# Side-chain substitutions in a minibinder for YbeY

The target was endoribonuclease YbeY from Candidatus Nealsonbacteria.

Target sequence: MIEINNLSRSRIEEKFVRQICEQVLKGEEANNKNLSLAFVSGARIKELNWQYRQKKGLTDVLSFSEKEIPGWPKNREPFSFLGETIICPETVRKNARRLKNDFKKELARVVIHSLLHLSGYKHEGNEKEARRMRARENYYLLEKLAGVLK

Starting binder sequence: MPNPADITLDLRLEQLELLKERLVEADDIEDEEEREEAKERIRDRIEETQALIPETIAALEEARRQQ

Predicted structure:
Amino acid sequence: MIEINNLSRSRIEEKFVRQICEQVLKGEEANNKNLSLAFVSGARIKELNWQYRQKKGLTDVLSFSEKEIPGWPKNREPFSFLGETIICPETVRKNARRLKNDFKKELARVVIHSLLHLSGYKHEGNEKEARRMRARENYYLLEKLAGVLK
Amino acid sequence: MPNPADITLDLRLEQLELLKERLVEADDIEDEEEREEAKERIRDRIEETQALIPETIAALEEARRQQ
């Protein structure tokens, strides 16, 4: 199940986001797991970033996998849980402008990136792993979702 | 203490409050058919979100007992 909660005042095309999630989860063989994805305000994601990451300031995304939850019931419906992704569309829009990308393409990139993190991809501290993750991101952006993103 | 399950529960509770506000706001939709369709979607979403909360609370309580 893919749960999408828009807690922000930004307009979010939920069908578009769901299509991205479905493609990535299928491609990562995680479509049997539950995903929760929330859109929140800049103020809210700053609060969460401080509370849960001990970092000050805005971020475009925070993600938390089930592997970070000790004692969470595993492989039991509805608790077969991939994780929680939290996105600030305000920050995504600012980043899209800075990168000369449209909002939908930047949102898709952020969603794909977070789902790959939840699926176990890493890019921190290892250039080989970072290249593999980036190649997988491009696979989804340029091949699987090209018609959706046009 | 970063427990992602607390985040999920917090966000679901916030979503319920927002959905209740949107249900009240939907009464202001002038077109009857559009109004009833919007309200039905919101009620379905409330029911879905509510159904997840008791199991989330139970899982959090179990996780805390094992710590």

All structures and outcomes described here were predicted computationally, and none was tested by experiment.

## The binder's two helices

The first design, with A5E and E14F in helix 1, was predicted to bind worse than the starting binder. It added an acid at one site and exchanged another for an aromatic ring. Neither binder could be placed reliably on the target, so contacts offered no explanation.

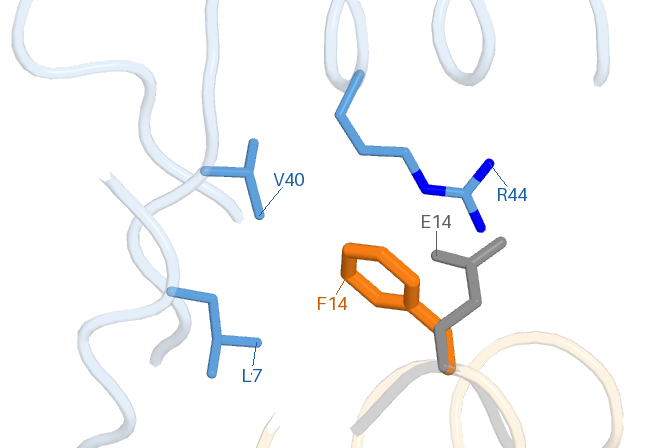
E14F near target Leu7, Val40 and Arg44, with the old side chain gray, the new one orange and target residues blue. The close-ups each come from a single predicted structure, whose polar contacts are dashed; the text follows the consensus of the predictions, so the two can differ.

The design with N3I in the N-terminal loop and D10G in helix 1 also performed worse in the prediction. Glycine may have destabilized the helix, but the binding mode again remained uncertain. The starting binder stayed the current lead.

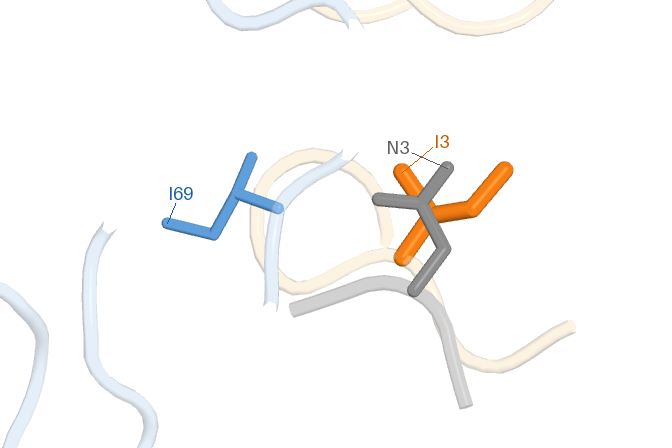
N3I beside target Ile69.

Relative to the current lead, Q15A in helix 1 with E48R, E55K and A59V in helix 2 was expected to bind far better. A defined complex emerged, with binder Ala15 against target Asn5 and binder Val59 against target Gly71 and Trp72. Binder Arg48 and Lys55 found no lasting partners. A closer fit at positions 15 and 59 was a plausible cause, although the charge reversals could also have contributed. All four substitutions were carried forward.

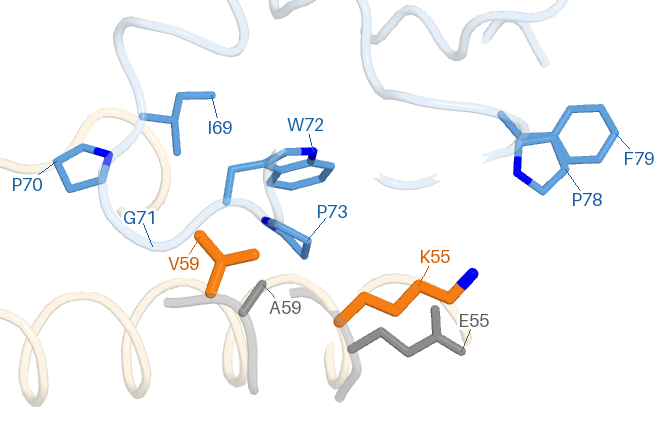
A59V and E55K near the target loop containing Pro70, Gly71 and Trp72.

Given A15Q and V59F, the binder was predicted to bind far worse. Both small side chains, which had rested on target Asn5, Gly71 and Trp72, were enlarged, and the defined complex disappeared. Crowding at either site could have been responsible, and the pair was discarded.

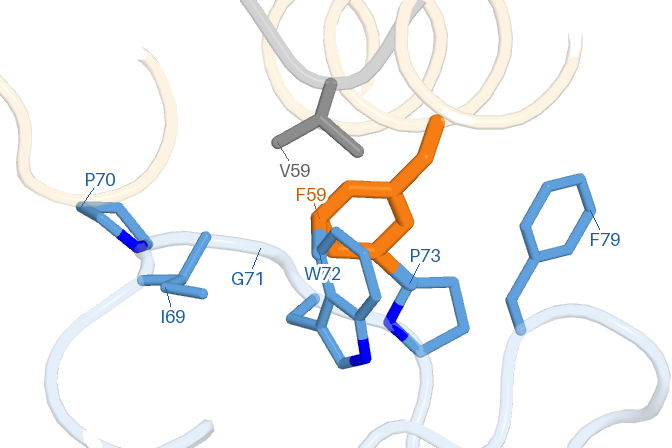
V59F beside target Gly71, Trp72 and Phe79.

## The target's strands and the binder's periphery

Against the target, the design with L11F and E33V performed better in the prediction and became the current lead. In helix 1, Leu11 had touched target Leu7 and Ile86; Phe11 kept both and also reached Ala38 and Val40. Position 33 in helix 2 had no steady partner before or after, so fuller coverage of this hydrophobic patch was the likelier explanation, though it was not tested alone.

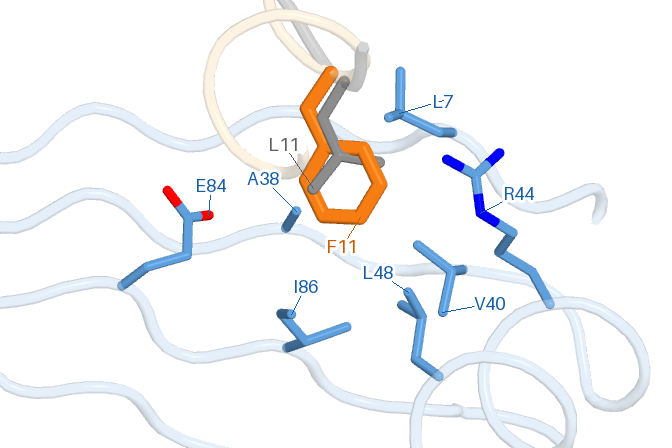
L11F among target Leu7, Ala38, Val40 and Ile86.

Compared with the current lead, E32D was expected to bind about the same. It shortened a helix 2 side chain while preserving its charge, and neither acid engaged the target consistently. It was not kept.

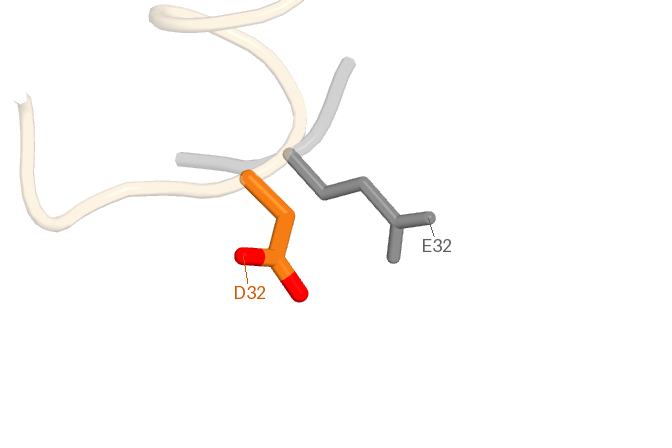
E32D, with no target residue near enough to show.

With F11L and R12E, the binder was predicted to bind far worse. Leu11 lay against target Glu84 and Ile86, giving up Leu7, Ala38 and Val40. Binder Arg12 had formed a salt bridge with target Glu3, whereas Glu12 brought like charges together. The binder shifted, gaining other contacts but releasing its Asn3 from target Tyr52 and Pro70. Lost packing and repulsion probably both mattered, and the design was dropped.

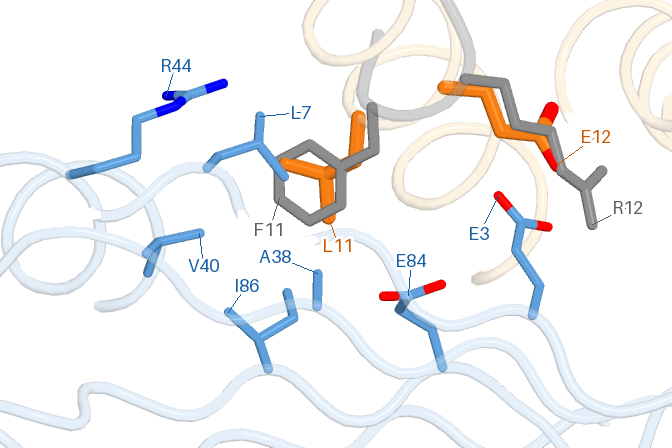
F11L and R12E near target Glu3, Leu7 and Ile86.

## The binder's N-terminus and the edges of the interface

The A5R design performed on par with the current lead in the prediction. In helix 1, Ala5 had only grazed target Ile69, while Arg5 paired with target Glu66 and lay against Trp72 and Phe81. However, the binder moved, and its Asn3 left target Tyr52 and Pro70. Gains and losses apparently cancelled, and Ala5 was retained.

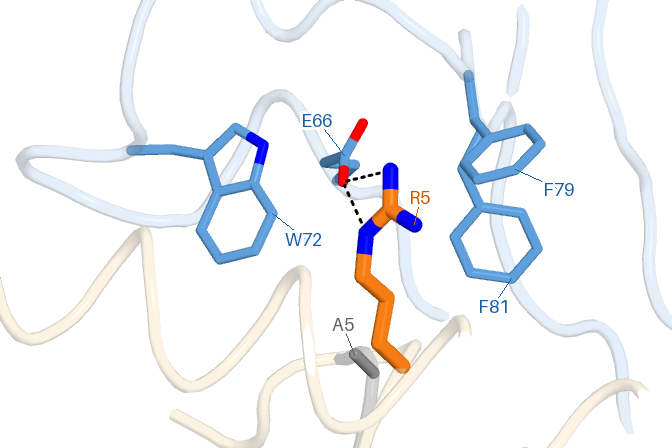
A5R with target Glu66, Trp72, Phe79 and Phe81.

Relative to the current lead, the combination of N3Y, T8N, R45Y and V59I was expected to bind far worse and was rejected. It altered the loop contact at Asn3, the packing at Val59 and the hydrogen bond from Thr8 to target Glu84. It also removed Arg45, which linked helix 2 to the target's Ile4 backbone and Glu14 carboxylate. No reliable complex remained to show which change mattered most.

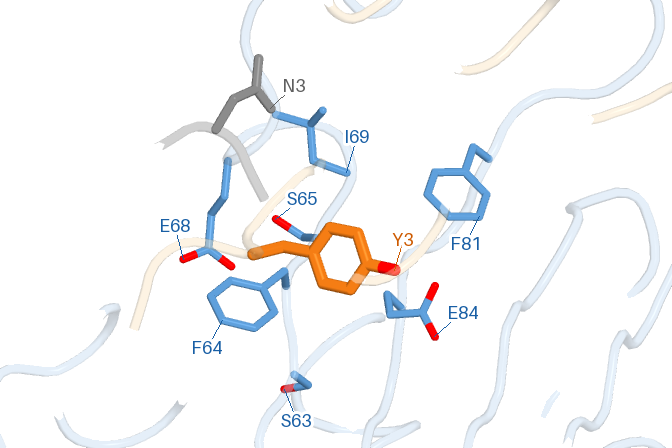
N3Y overlaid on the earlier complex, near target Phe64, Glu68 and Ile69.

Given M1N and L19Y, the binder was predicted to bind better, and both substitutions were kept. In helix 1, Leu19 had lacked a steady partner, whereas the longer, hydroxyl-bearing Tyr19 hydrogen-bonded to target Asn5. At the terminus, Met1 had brushed target Gln51 and Tyr52, and Asn1 made no persistent contact. The new hydrogen bond offered an explanation, although the two effects were not separated.

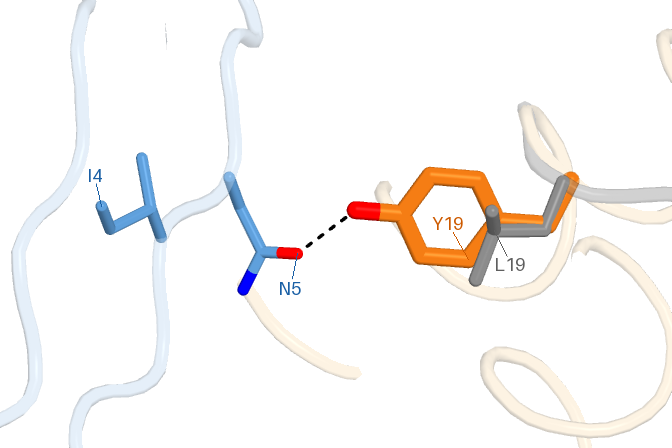
L19Y beside target Ile4 and Asn5.

Against the target, the design with P4S and V59L performed far worse in the prediction. Pro4, at the start of helix 1, had nestled among target Tyr52, Phe64 and Ile69. Polar Ser4 kept only Phe64 of these and hydrogen-bonded to target Glu66, while Leu59 exchanged target Gly71 for Phe79. The binder moved, losing contacts with target Pro70 and Leu48, which suggested that one or both original residues helped to seat it. Both were retained.

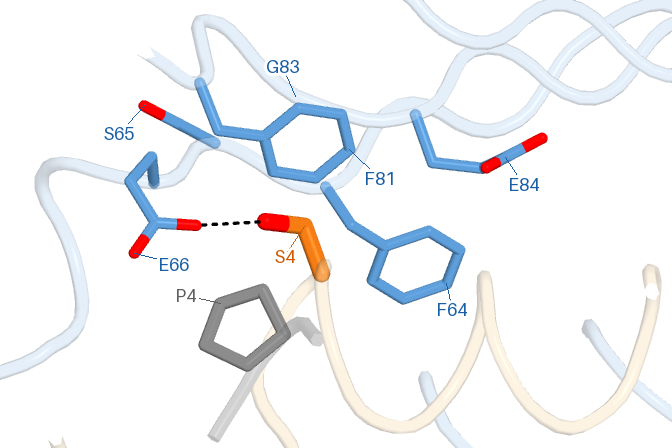
P4S near target Phe64, Ser65 and Glu66.

Compared with the current lead, P4Y with D6I was also expected to bind far worse and was set aside. Tyr4 left target Tyr52 and Ile69 for Phe81, Gly83 and Glu84, while still touching Phe64. Ile6 lost the glancing contact of Asp6 with target Tyr52. Contacts with target Pro70 and Leu48 again vanished as the binder shifted, so proline's compact ring may have fitted where neither serine nor tyrosine could.

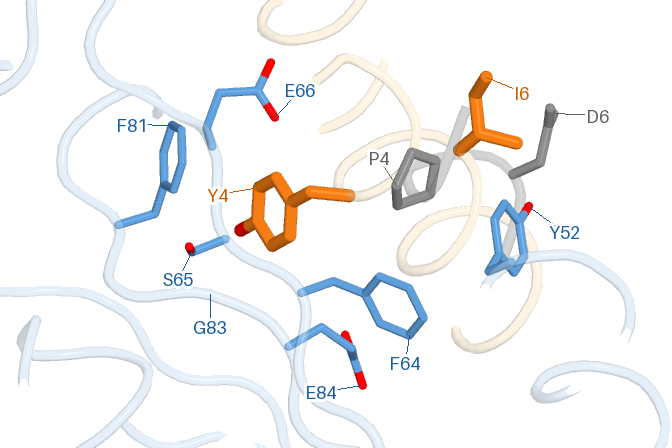
P4Y and D6I near target Tyr52, Phe64 and Phe81.

With N3T, A15M, R48E and V59F, the binder was predicted to bind far worse, and none was adopted. No dependable placement was found. Positions 15 and 59 had once more been enlarged together, consistent with crowding at target Asn5 or Trp72, but the loss of binder Asn3 and the charge reversal at position 48 confounded that reading.

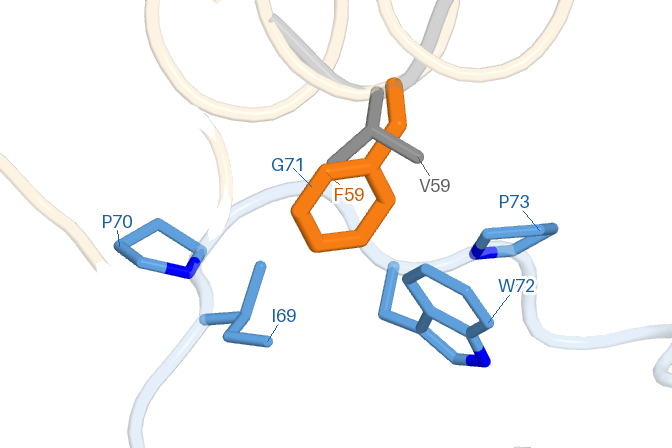
V59F overlaid on the earlier complex, beside target Ile69 to Pro73.

## The binding face of helix 1

The design with A5L, D10W, R12N and E14F performed far worse than the current lead in the prediction and was discarded. Binder Arg12 had paired with target Glu3, and binder Glu14 had leaned on target Leu7, while Ala5 and Asp10 had made only light contact. The variant had no well-defined binding mode, perhaps because it removed a salt bridge while adding considerable bulk.

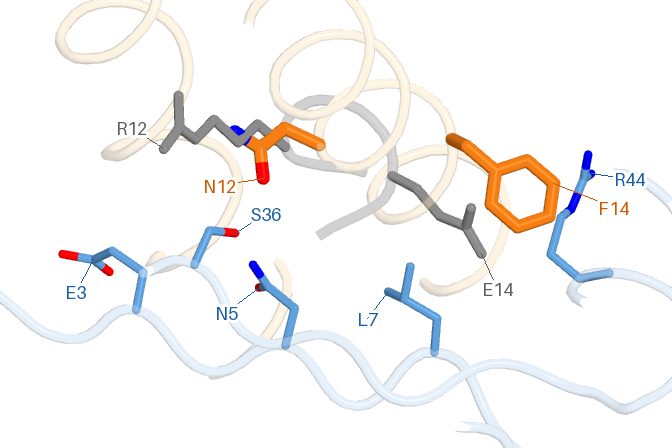
E14F and R12N near target Glu3, Leu7 and Arg44.

Relative to the current lead, T8I was expected to bind better and was carried forward. Thr8 had hydrogen-bonded to target Glu84, whereas Ile8 packed against both Glu84 and Phe81. Isoleucine keeps threonine's β-branching but offers more nonpolar surface, which apparently outweighed losing both the hydrogen bond and a contact between binder Ile7 and target Ile86.

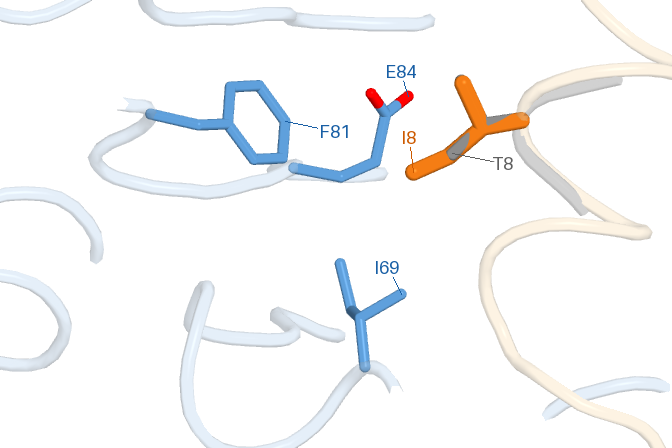
T8I with target Ile69, Phe81 and Glu84.

Given F11W alone, the binder was predicted to bind far worse. Phe11 had fitted among target Leu7, Ala38, Val40 and Ile86, but with Trp11 the binder could no longer be positioned with confidence. The indole was probably too large for this patch, and phenylalanine stayed.

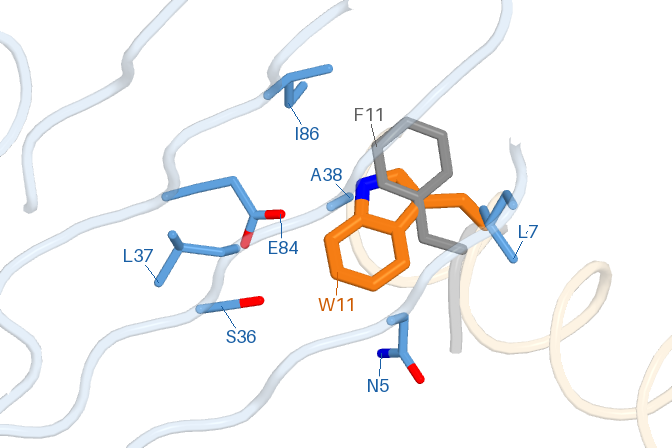
F11W near target Leu7, Ala38 and Ile86.

## The binder's N-terminal loop

Against the target, the design with N3L, P4A, E14D and R45K performed far worse in the prediction and was dropped. Leu3 still touched target Pro70 but could not hydrogen-bond to its backbone. Ala4 kept only target Ile69, and the shorter Asp14 scarcely reached target Leu7, although Lys45 preserved arginine's interactions. The salt bridge from binder Asp10 to target Arg44 also disappeared. Several losses probably added up.

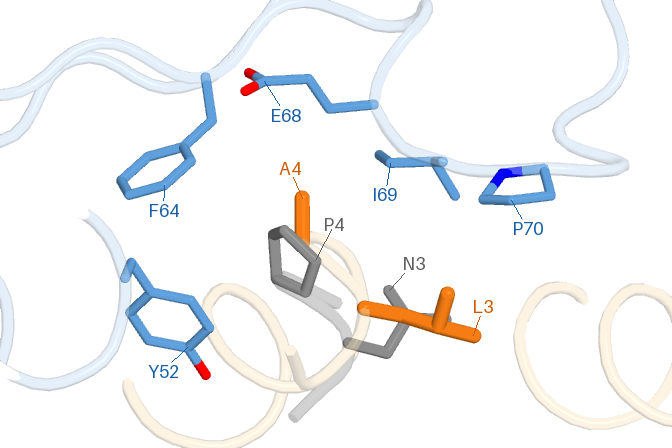
P4A and N3L near target Tyr52, Phe64, Ile69 and Pro70.

Compared with the current lead, N3L with D44N was expected to bind far worse and was not kept. Leu3 lost target Pro70 and merely grazed Tyr52. Binder Pro2 and Pro4 lifted off that tyrosine, and the salt bridge to target Arg44 broke again. Position 44 in helix 2 had no steady partner in either form, which suggested, without proving, that Asn3 held the N-terminal region in place.

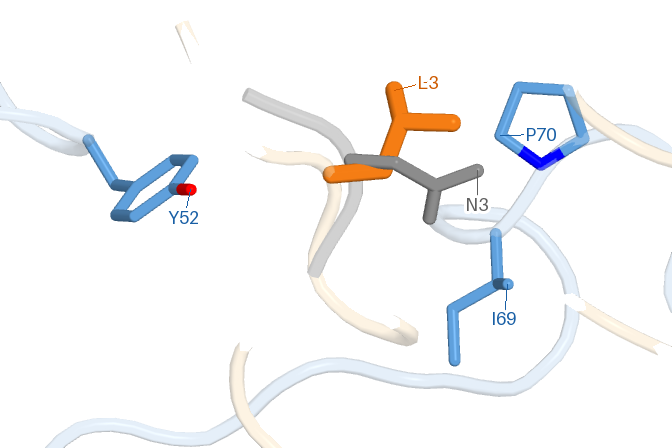
N3L beside target Tyr52, Ile69 and Pro70.

## The interface as a whole

The best design combined M1N, T8I, L11F, Q15A, L19Y, E33V, E48R, E55K and A59V. It had a confidently modelled interface and was predicted to bind far better than the starting binder.

Final binder sequence: NPNPADIILDFRLEALELYKERLVEADDIEDEVEREEAKERIRDRIERTQALIPKTIAVLEEARRQQ

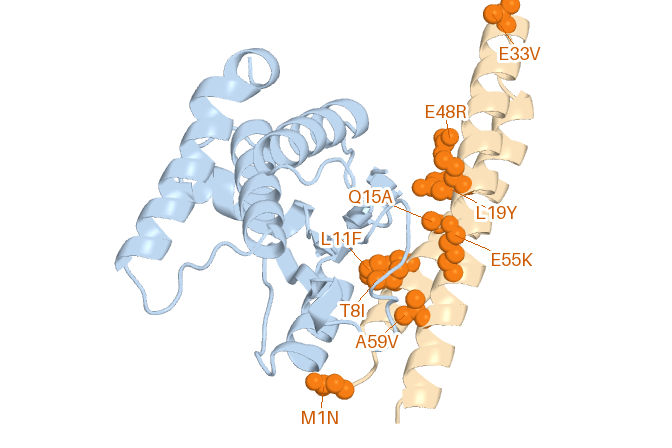
The final complex, with the target pale blue, the binder pale orange and side chains that differ from the start as orange spheres.

The predictions favored a closely fitted hydrophobic face on helix 1. Binder Phe11 covered target Leu7, Ala38, Val40 and Ile86, binder Ile8 met target Phe81, and binder Pro4 and Ile7 packed around target Tyr52. Single substitutions supported isoleucine over threonine at position 8 and phenylalanine over tryptophan at position 11. Grouped substitutions suggested small side chains elsewhere, with Ala15 facing target Asn5 and Val59 facing target Gly71 and Trp72.

Around this face, the favored binder supplied matching polar groups: Asn3 for the target's Pro70 backbone, Tyr19 for its Asn5, Asp10 for its Arg44, and Arg12 and Arg45 for its Glu3 and Glu14. The predictions disfavored designs that replaced binder Asn3 or Pro4, enlarged positions 15 and 59, or placed an acid opposite target Glu3.